# Minibinder designs against a Pelagibacterium acetyltransferase

The target was a GCN5-related N-acetyltransferase from Pelagibacterium.

Target sequence: MTVRWRPLLAADIPAVSAIAARIHPDFPEDDAVFADRQAIAPDFCFLFEIDAAPAGYVLAHPYRLGGLPALNTVLGRLPDLCDTLYIHDLALLPAARGSGAARRIVQTLARRAIPFGPLSLVAVNGSVPFWSRMGFSVTDEAHLAEKLASYASDACYMVRSKLAPEPSKR

Starting binder sequence: MHRELYAIYALDDRGEWRRVGAAYVRLRSALRRMRSLRDYPRLALAEYRFADGSHRWVYELER

Computed backbone of the complex, before any changes:
């Protein structure tokens, strides 16, 4: 059994859609949303494979801390200012769970985010304990209450602090 | 498509370069911000690649 994360390609969008329908049935999103995330910041989007077969994905992009896109919404472009790497979606099929896939990709994203900020996400479906073990903490964002409620009644905005200082000019 | 970010640094009174504000996805926006920061005698702009977090210095401003 061979497992790996690889860069997500535009041709992978049908596989992403299929996995999303299985993992996130309560959060339907159009293929155009997945395609938008892959196109706008491809260096933060990956497909997880088991024996070369799609088994998971991650979609992330630079964003503003405390900012949340609406569900099922094309971004089109990033905001001018970015101070977080926002994980839009991480999904793993049951066969991929317990493989260390989520921990490995979070570490990769954290390394790439060092120049501009912490990782952030919205935890749903009772996933706060999972993300807490990955180093995320719930952040009280009163101004986000209505938007978080639009995700789910248990939605929480979570942030993972940077692990290393920014490089400095010499 | 975006493959890099731009971050502004200012030389502090201890001779160390310190980050000023958040990062910009557009070079034009970063340069406009640098020109508006009048309280800093020396500013510099770093370009960070998304693919590996590496950087290079792409602009300096002195007053």
């Amino acid at each position: 059994m061979t497992v790996r994360w690889r860069p997500l390609l535009a041709a992978d969008i049908p596989a992403v859609s299929a996995i999303a329908a299985r993992i996130h049935p309560d959060f339907p999103e159009d293929d155009a949303v997945f395609a938008d995330r892959q196109a706008i910041a491809p260096d933060f989007c990956f497909l997880f494979e088991i024996d070369a077969a799609p088994a998971g994905y991650v979609l992330a992009h630079p964003y503003r801390l405390g900012g949340l896109p609406a569900l099922n919404t094309v971004l089109g472009r990033l905001p001018d200012l970015c101070d977080t790497l926002y994980i839009h979606d991480l999904a793993l099929l049951p066969a991929a769970r317990g493989s260390g896939a989520a921990r490995r990709i979070v570490q990769t994203l954290a390394r790439r985010a060092i120049p501009f900020g912490p990782l952030s996400l919205v935890a749903v479906n009772g996933s706060v304990p999972f993300w807490s073990r990955m180093g995320f903490s719930v952040t009280d964002e009163a101004h986000l209450a209505e938007k978080l409620a639009s995700y789910a009644s248990d939605a929480c905005y979570m942030v993972r602090s940077k692990l290393a200082p920014e490089p400095s000019k010499r | 498509m975006h493959r890099e970010l731009y971050a502004i640094y200012a030389l502090d009174d201890r001779g160390e370069w310190r980050r000023v504000g958040a990062a910009y996805v557009r070079l034009r926006s970063a340069l406009r911000r640098m020109r508006s920061l009048r309280d800093y005698p020396r500013l510099a702009l770093a370009e960070y690649r998304f693919a590996d977090g590496s950087h290079r210095w792409v602009y300096e401003l002195e007053r």

All structures and outcomes here were computed, and none was measured.

## Leu5Met/Glu60Arg

According to the prediction, Leu5Met/Glu60Arg bound about as well as the starting design, which was retained. Methionine kept the binder's hydrophobic contact with target Phe116. Arg60 gave up the salt bridge to target Lys169, suggesting that this pair contributed little.

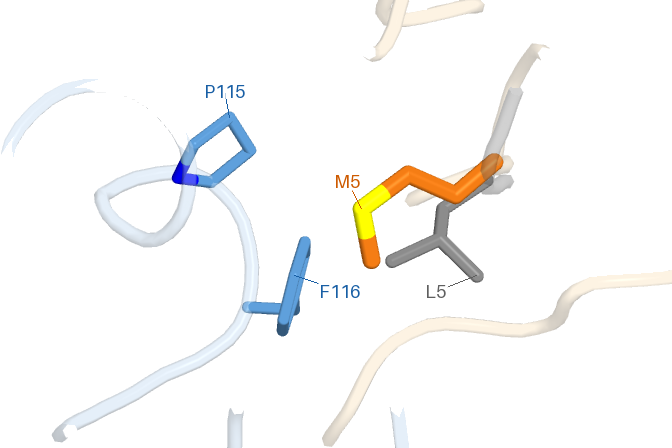
Leu5Met beside target Pro115 and Phe116, with the old side chain gray, the new one orange and target residues blue. Here and below, any dashes link polar atoms that lie close in one sampled model; the text follows the consensus of the predictions, so the two can differ.

## His2Phe/Arg26Phe

Carrying His2Phe/Arg26Phe, the binder was expected to attach less firmly than the best design so far. Phe2 added packing against target Ile40 and Arg77. Phe26 still touched target Asp80, but could not form arginine's salt bridge to it, a loss that may have outweighed the extra packing.

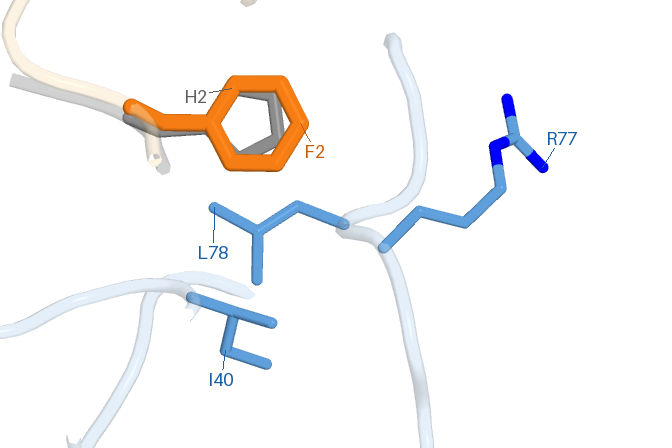
His2Phe with target Ile40, Arg77 and Leu78.

## Leu5Pro/Ala23Thr/Arg26Met

With Leu5Pro/Ala23Thr/Arg26Met in place, the binder fell far behind in the prediction and had no reliable pose. Proline lacks a backbone NH and may have disrupted the strand facing target Phe116. Threonine added a branch beside the backbone hydrogen bond to target Cys82, while methionine removed the charge that had paired with target Asp80.

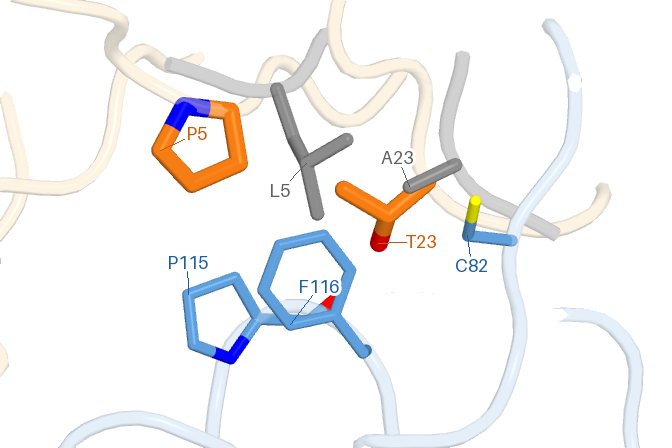
Ala23Thr and Leu5Pro near target Cys82, Pro115 and Phe116.

## Arg3Lys/Phe50Arg

The Arg3Lys/Phe50Arg variant was predicted to bind much worse, and its position was uncertain. Lysine preserved the charge that had paired with target Asp43. The likelier cause was Arg50, which put a charge where the binder's ring had rested against target Asp43, Phe44 and Pro62.

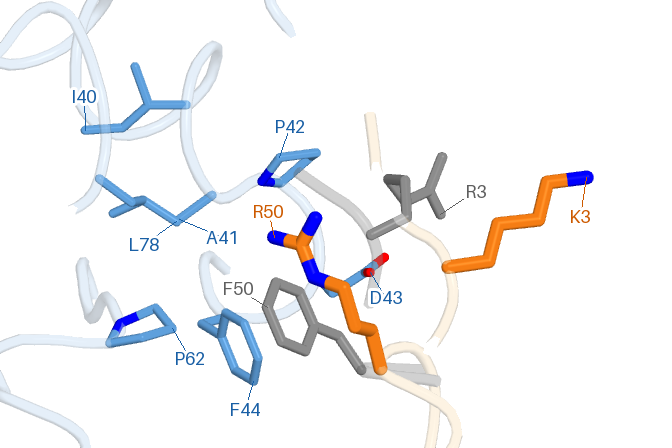
Phe50Arg and Arg3Lys near target Asp43, Phe44 and Pro62.

## Phe50Leu/Ala51Asp

Phe50Leu/Ala51Asp was expected to loosen attachment greatly. Leu50 still met target Asp43 and Phe44 but no longer reached Pro62. Asp51 lost the backbone hydrogen bond to target Arg112 and only grazed that residue and Asp43. Poorer packing and an acid near target Asp43 could both have hurt.

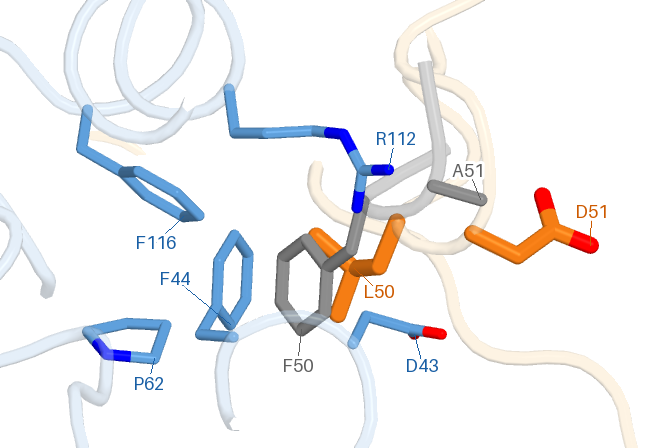
Phe50Leu and Ala51Asp near target Asp43, Phe44, Pro62 and Arg112.

## Ala23Leu/Arg32Tyr/Ala44Leu

With Ala23Leu/Arg32Tyr/Ala44Leu, the modelled binder underperformed the best design so far. Leu23 kept the backbone bond to target Cys82 and added packing on Phe116. Binder position 32 had no lasting contact before or after, and binder positions 44 and 60 lost touch with target Lys169. These contacts did not clearly explain the decline.

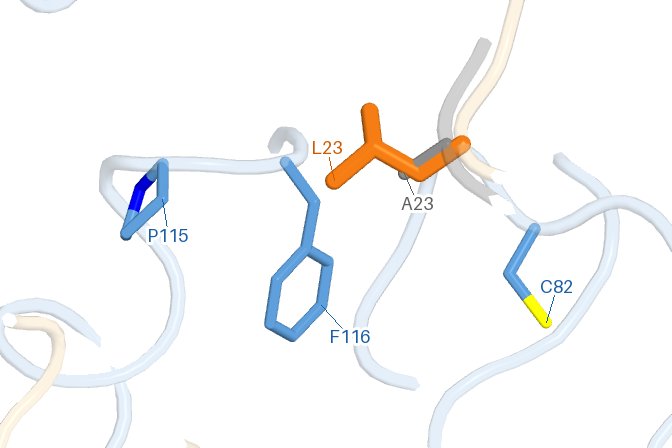
Ala23Leu with target Cys82, Pro115 and Phe116.

## Leu5Asp/Arg19Asn/Ser29His

The prediction had Leu5Asp/Arg19Asn/Ser29His binding far worse, without a dependable pose. Aspartate placed a charge at a hydrophobic contact with target Phe116, probably a costly mismatch. Asparagine shortened the side chain that had reached target Pro115 and Glu166, and histidine displaced the hydroxyl bonded to target Asp80.

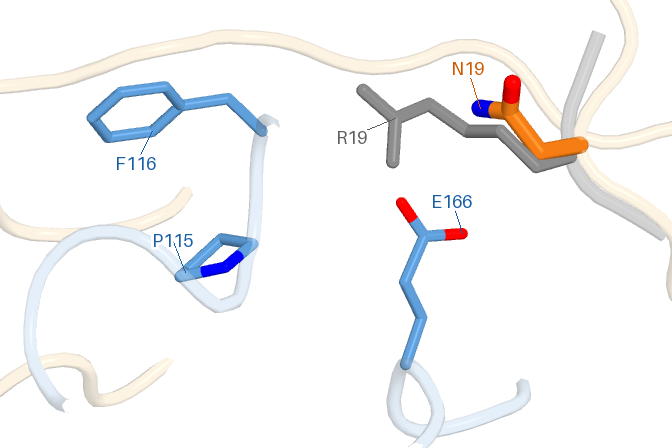
Arg19Asn, laid onto the earlier design's pose, with target Pro115, Phe116 and Glu166.

## Arg3Glu/Arg19Asp/Arg26Asp

Carrying Arg3Glu/Arg19Asp/Arg26Asp, the binder was expected to hold far less firmly, and it could not be placed with confidence. The three arginines had formed salt bridges with target Asp43, Glu166 and Asp80, respectively. Reversing their charges presumably turned attraction into repulsion.

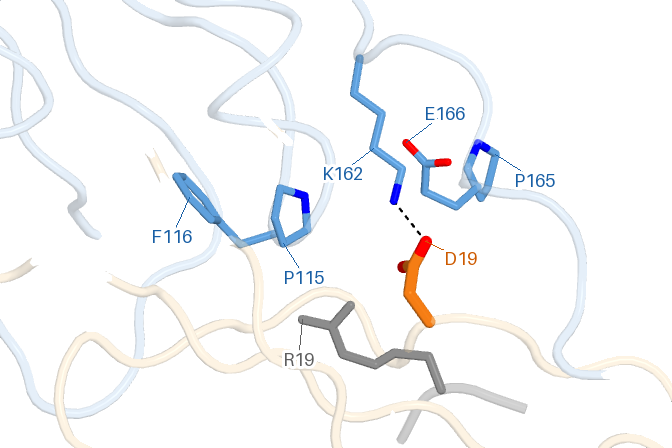
Arg19Asp near target Pro115, Phe116 and Glu166.

## Arg19Lys/Trp57Tyr/Glu60Tyr

With Arg19Lys/Trp57Tyr/Glu60Tyr in place, the binder roughly matched the best design so far in the prediction and was not kept. Lys19 lost arginine's bonds to target Pro115 and Glu166, only brushing Pro115 and Phe116. Neither tyrosine held target Lys169, again suggesting that the target's tail was dispensable.

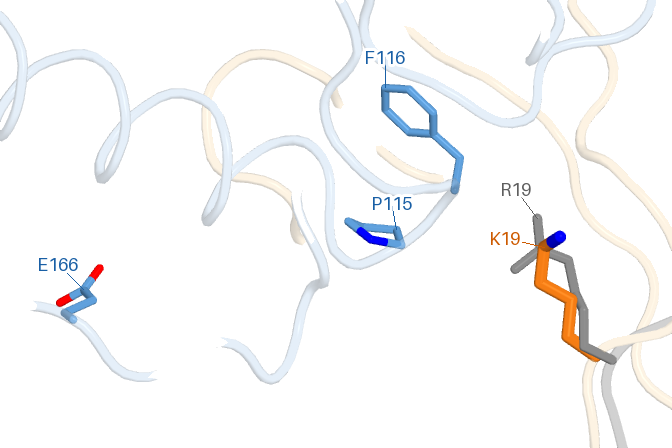
Arg19Lys with target Pro115, Phe116 and Glu166.

## Met1Tyr/Ala22Phe/Phe50His

According to the prediction, Met1Tyr/Ala22Phe/Phe50His bound much worse and had no trustworthy pose. Tyr1 and Phe22 brought rings to the contacts with target Pro42 and Leu81, respectively, possibly crowding them. His50 offered a smaller, more polar ring to target Phe44 and Pro62.

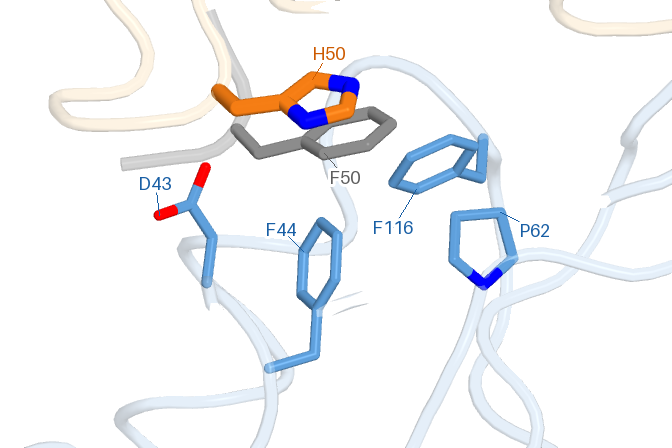
Phe50His with target Asp43, Phe44, Pro62 and Phe116.

## Phe50Leu/His55Trp/Trp57Tyr

The binder carrying Phe50Leu/His55Trp/Trp57Tyr was expected to attach far more weakly, with its pose unresolved. His55 and Trp57 had touched target Pro167 and Lys169. Since Trp57Tyr had already been tolerated in another combination, suspicion fell on the bulkier Trp55 and especially the recurring Leu50.

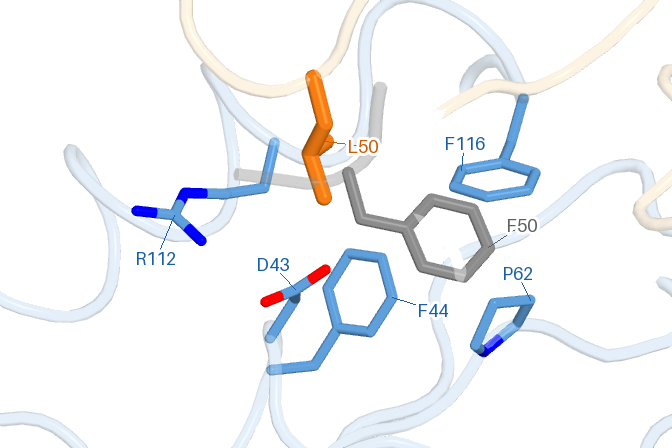
Phe50Leu near target Phe44, Pro62 and Arg112.

## Leu5Arg/Phe50Leu

With Leu5Arg/Phe50Leu, predicted binding fell far short of the best design so far, and no clear pose emerged. Arginine brought a charge to target Phe116, while leucine removed the ring beside target Phe44. Both probably undermined the same hydrophobic patch.

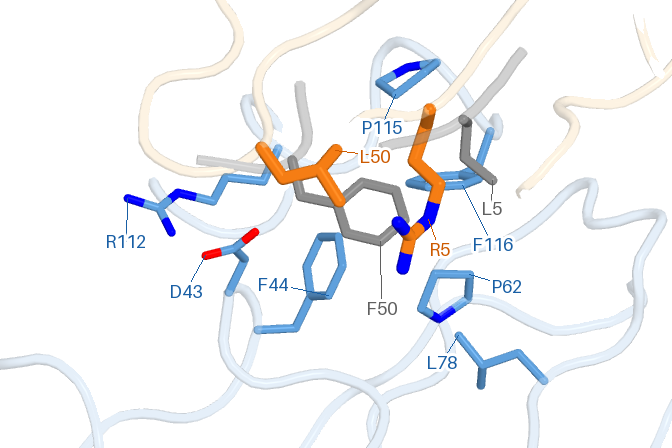
Phe50Leu and Leu5Arg near target Phe44, Pro62 and Phe116.

## Arg19Lys/Ala22Gly/His55Glu

The Arg19Lys/Ala22Gly/His55Glu variant was predicted to bind better and became the best design so far. Lys19 and Glu55 both packed on target Pro115, replacing contacts with Glu166 and Pro167. Gly22 gave up packing on target Leu81 and only skimmed the surface, perhaps letting the binder's loop settle more easily. Binder His2 also gained contacts with target Ile40, Arg77 and Leu78. No single replacement could be credited.

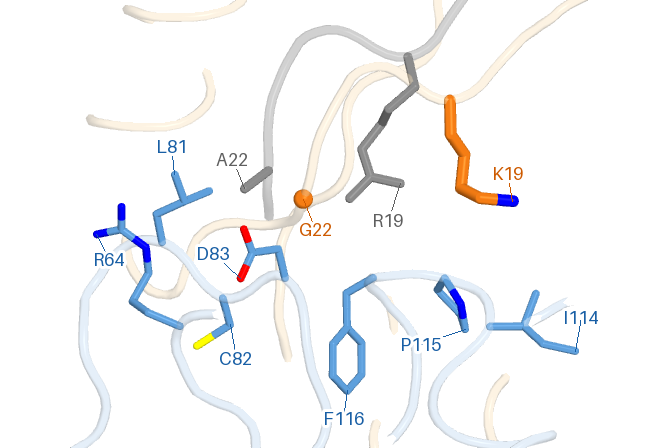
Arg19Lys and Ala22Gly near target Leu81, Cys82, Pro115 and Phe116.

## Ser29Arg/Phe50Gln/Ala51Asn

Adding Ser29Arg/Phe50Gln/Ala51Asn to that design was expected to weaken attachment sharply, and the pose became unreliable. Arg29 could in principle have paired with target Asp80, to which serine had bonded. However, Gln50 removed the ring from target Phe44 and Pro62, and Asn51 may have disturbed the backbone bonding to target Arg112.

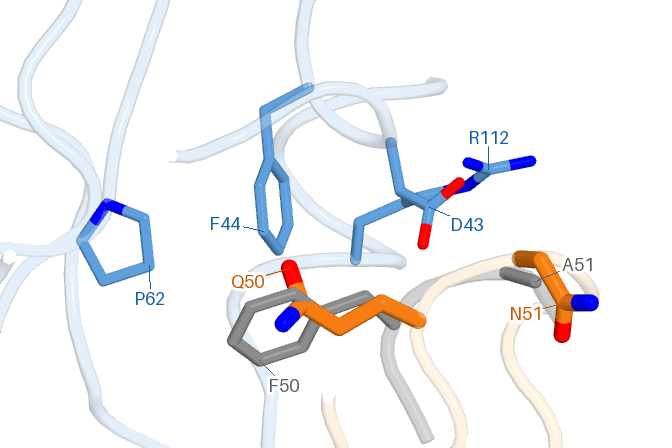
Phe50Gln and Ala51Asn with target Asp43, Phe44, Pro62 and Arg112.

## His2Ile/Ala23Leu/Ala51Ser

With His2Ile/Ala23Leu/Ala51Ser in place, the modelled binder badly underperformed the best design so far and found no convincing pose. Isoleucine could not make histidine's hydrogen bond to the backbone of target Leu78. Leu23 and Ser51 enlarged residues whose backbones had bonded to target Cys82 and Arg112, possibly straining those close approaches.

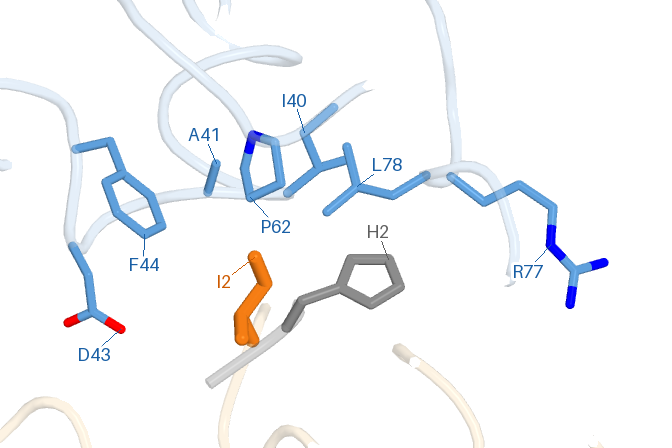
His2Ile near target Ile40, Arg77 and Leu78.

## Leu5Phe/Val25Leu

According to the prediction, Leu5Phe/Val25Leu bound better, and both replacements were carried forward. Phe5 kept target Phe116 and exchanged Pro62 and Cys82 for Phe44. Leu25 preserved valine's packing on target Leu78 and Asp80 and its backbone bonding to Asp80.

The pose shifted. Binder Ala7 and Ala23 reached target Pro115, with Ala23 forming a backbone bond, while binder His2 left target Ile40 and Arg77. A tighter aromatic cluster plausibly helped, although the replacements were not tested apart.

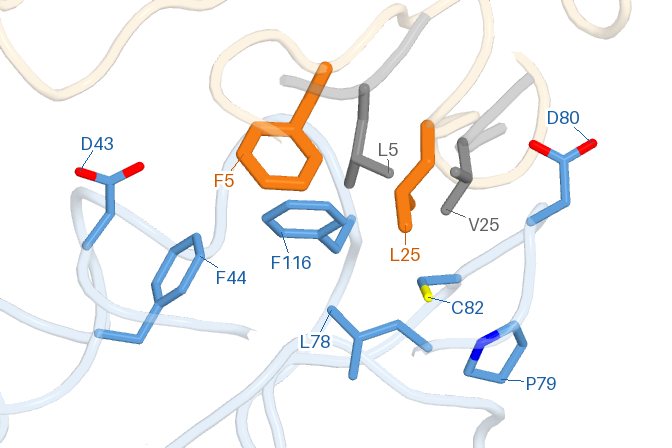
Val25Leu and Leu5Phe near target Phe44, Leu78, Asp80 and Phe116.

## Ala23Ile/Phe50Asp/Glu55Gln

Carrying Ala23Ile/Phe50Asp/Glu55Gln, the binder was expected to attach much less firmly than the new best design, with no settled pose. Isoleucine probably crowded alanine's site against target Cys82, Pro115 and Phe116. Asp50 put an acid beside target Asp43 and removed the ring from Phe44 and Phe116. Glu55 had only grazed target Arg170, so its replacement likely mattered least.

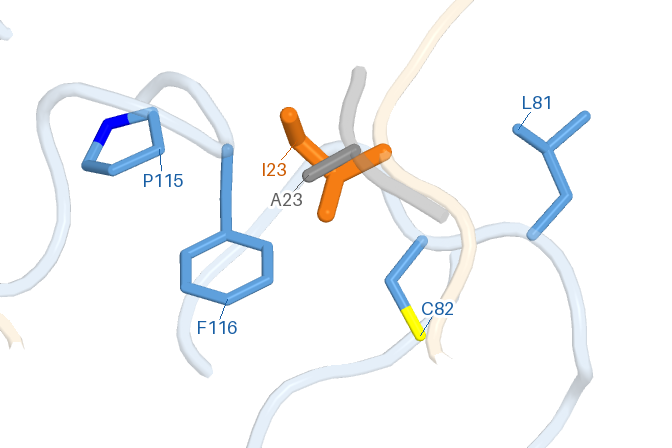
Ala23Ile with target Leu81, Cys82, Pro115 and Phe116.

## Ala7Ile/Phe50Trp

With Ala7Ile/Phe50Trp, the binder trailed far behind the best design so far in the prediction, and its pose moved. Ile7 still touched target Pro115. Trp50 gained a hydrogen bond to target Asp43 but lost Pro115 and Phe116, while binder Phe5 left target Phe44 and binder Lys19 no longer packed on Pro115. The extra bulk may have pried the cluster apart.

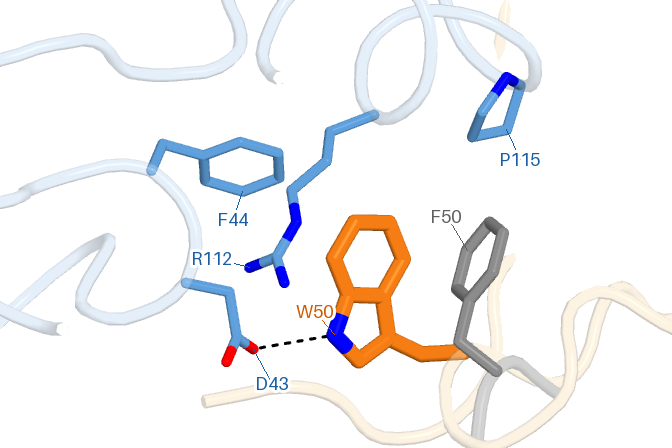
Phe50Trp with target Asp43, Phe44, Arg112 and Pro115, the old binder laid onto the new pose.

## The final design and the target's preferences

The best design overall carried Leu5Phe/Arg19Lys/Ala22Gly/Val25Leu/His55Glu. It was predicted to bind far better than the start, with a confidently modelled interface.

Final binder sequence: MHREFYAIYALDDRGEWRKVGGAYLRLRSALRRMRSLRDYPRLALAEYRFADGSERWVYELER

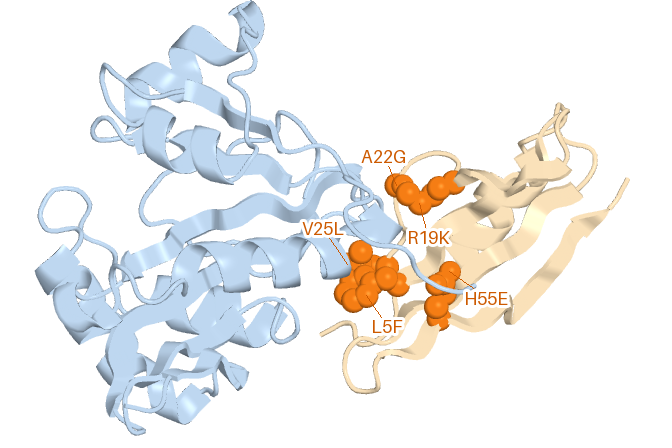
The whole final complex, with the target pale blue, the binder pale orange and side chains that differ from the start as orange spheres.

The predictions favored hydrophobic packing around target Phe44, Pro115 and Phe116. Binder Phe50 appeared central, since every design that replaced it fared far worse, although other replacements always accompanied it. Binder position 5 suited phenylalanine and tolerated methionine, whereas designs with proline or a charge there did poorly. Binder Ala7, Lys19 and Tyr48 surrounded target Pro115, and Lys19 bonded to the backbone of Pro115 and Phe116. Designs with short asparagine or aspartate at position 19 fell far behind.

The other anchor was the binder's loop along target Leu78 to Cys82. Here the predictions favored small residues at binder positions 22 and 23, leucine at 25, and retention of Tyr24, Arg26 and Ser29 around target Asp80, with the backbone hydrogen bonds intact. They weighed against added bulk at position 23 and acids facing target Asp43 or Asp80, and gave little reason to pursue the target's tail around Glu166 and Lys169.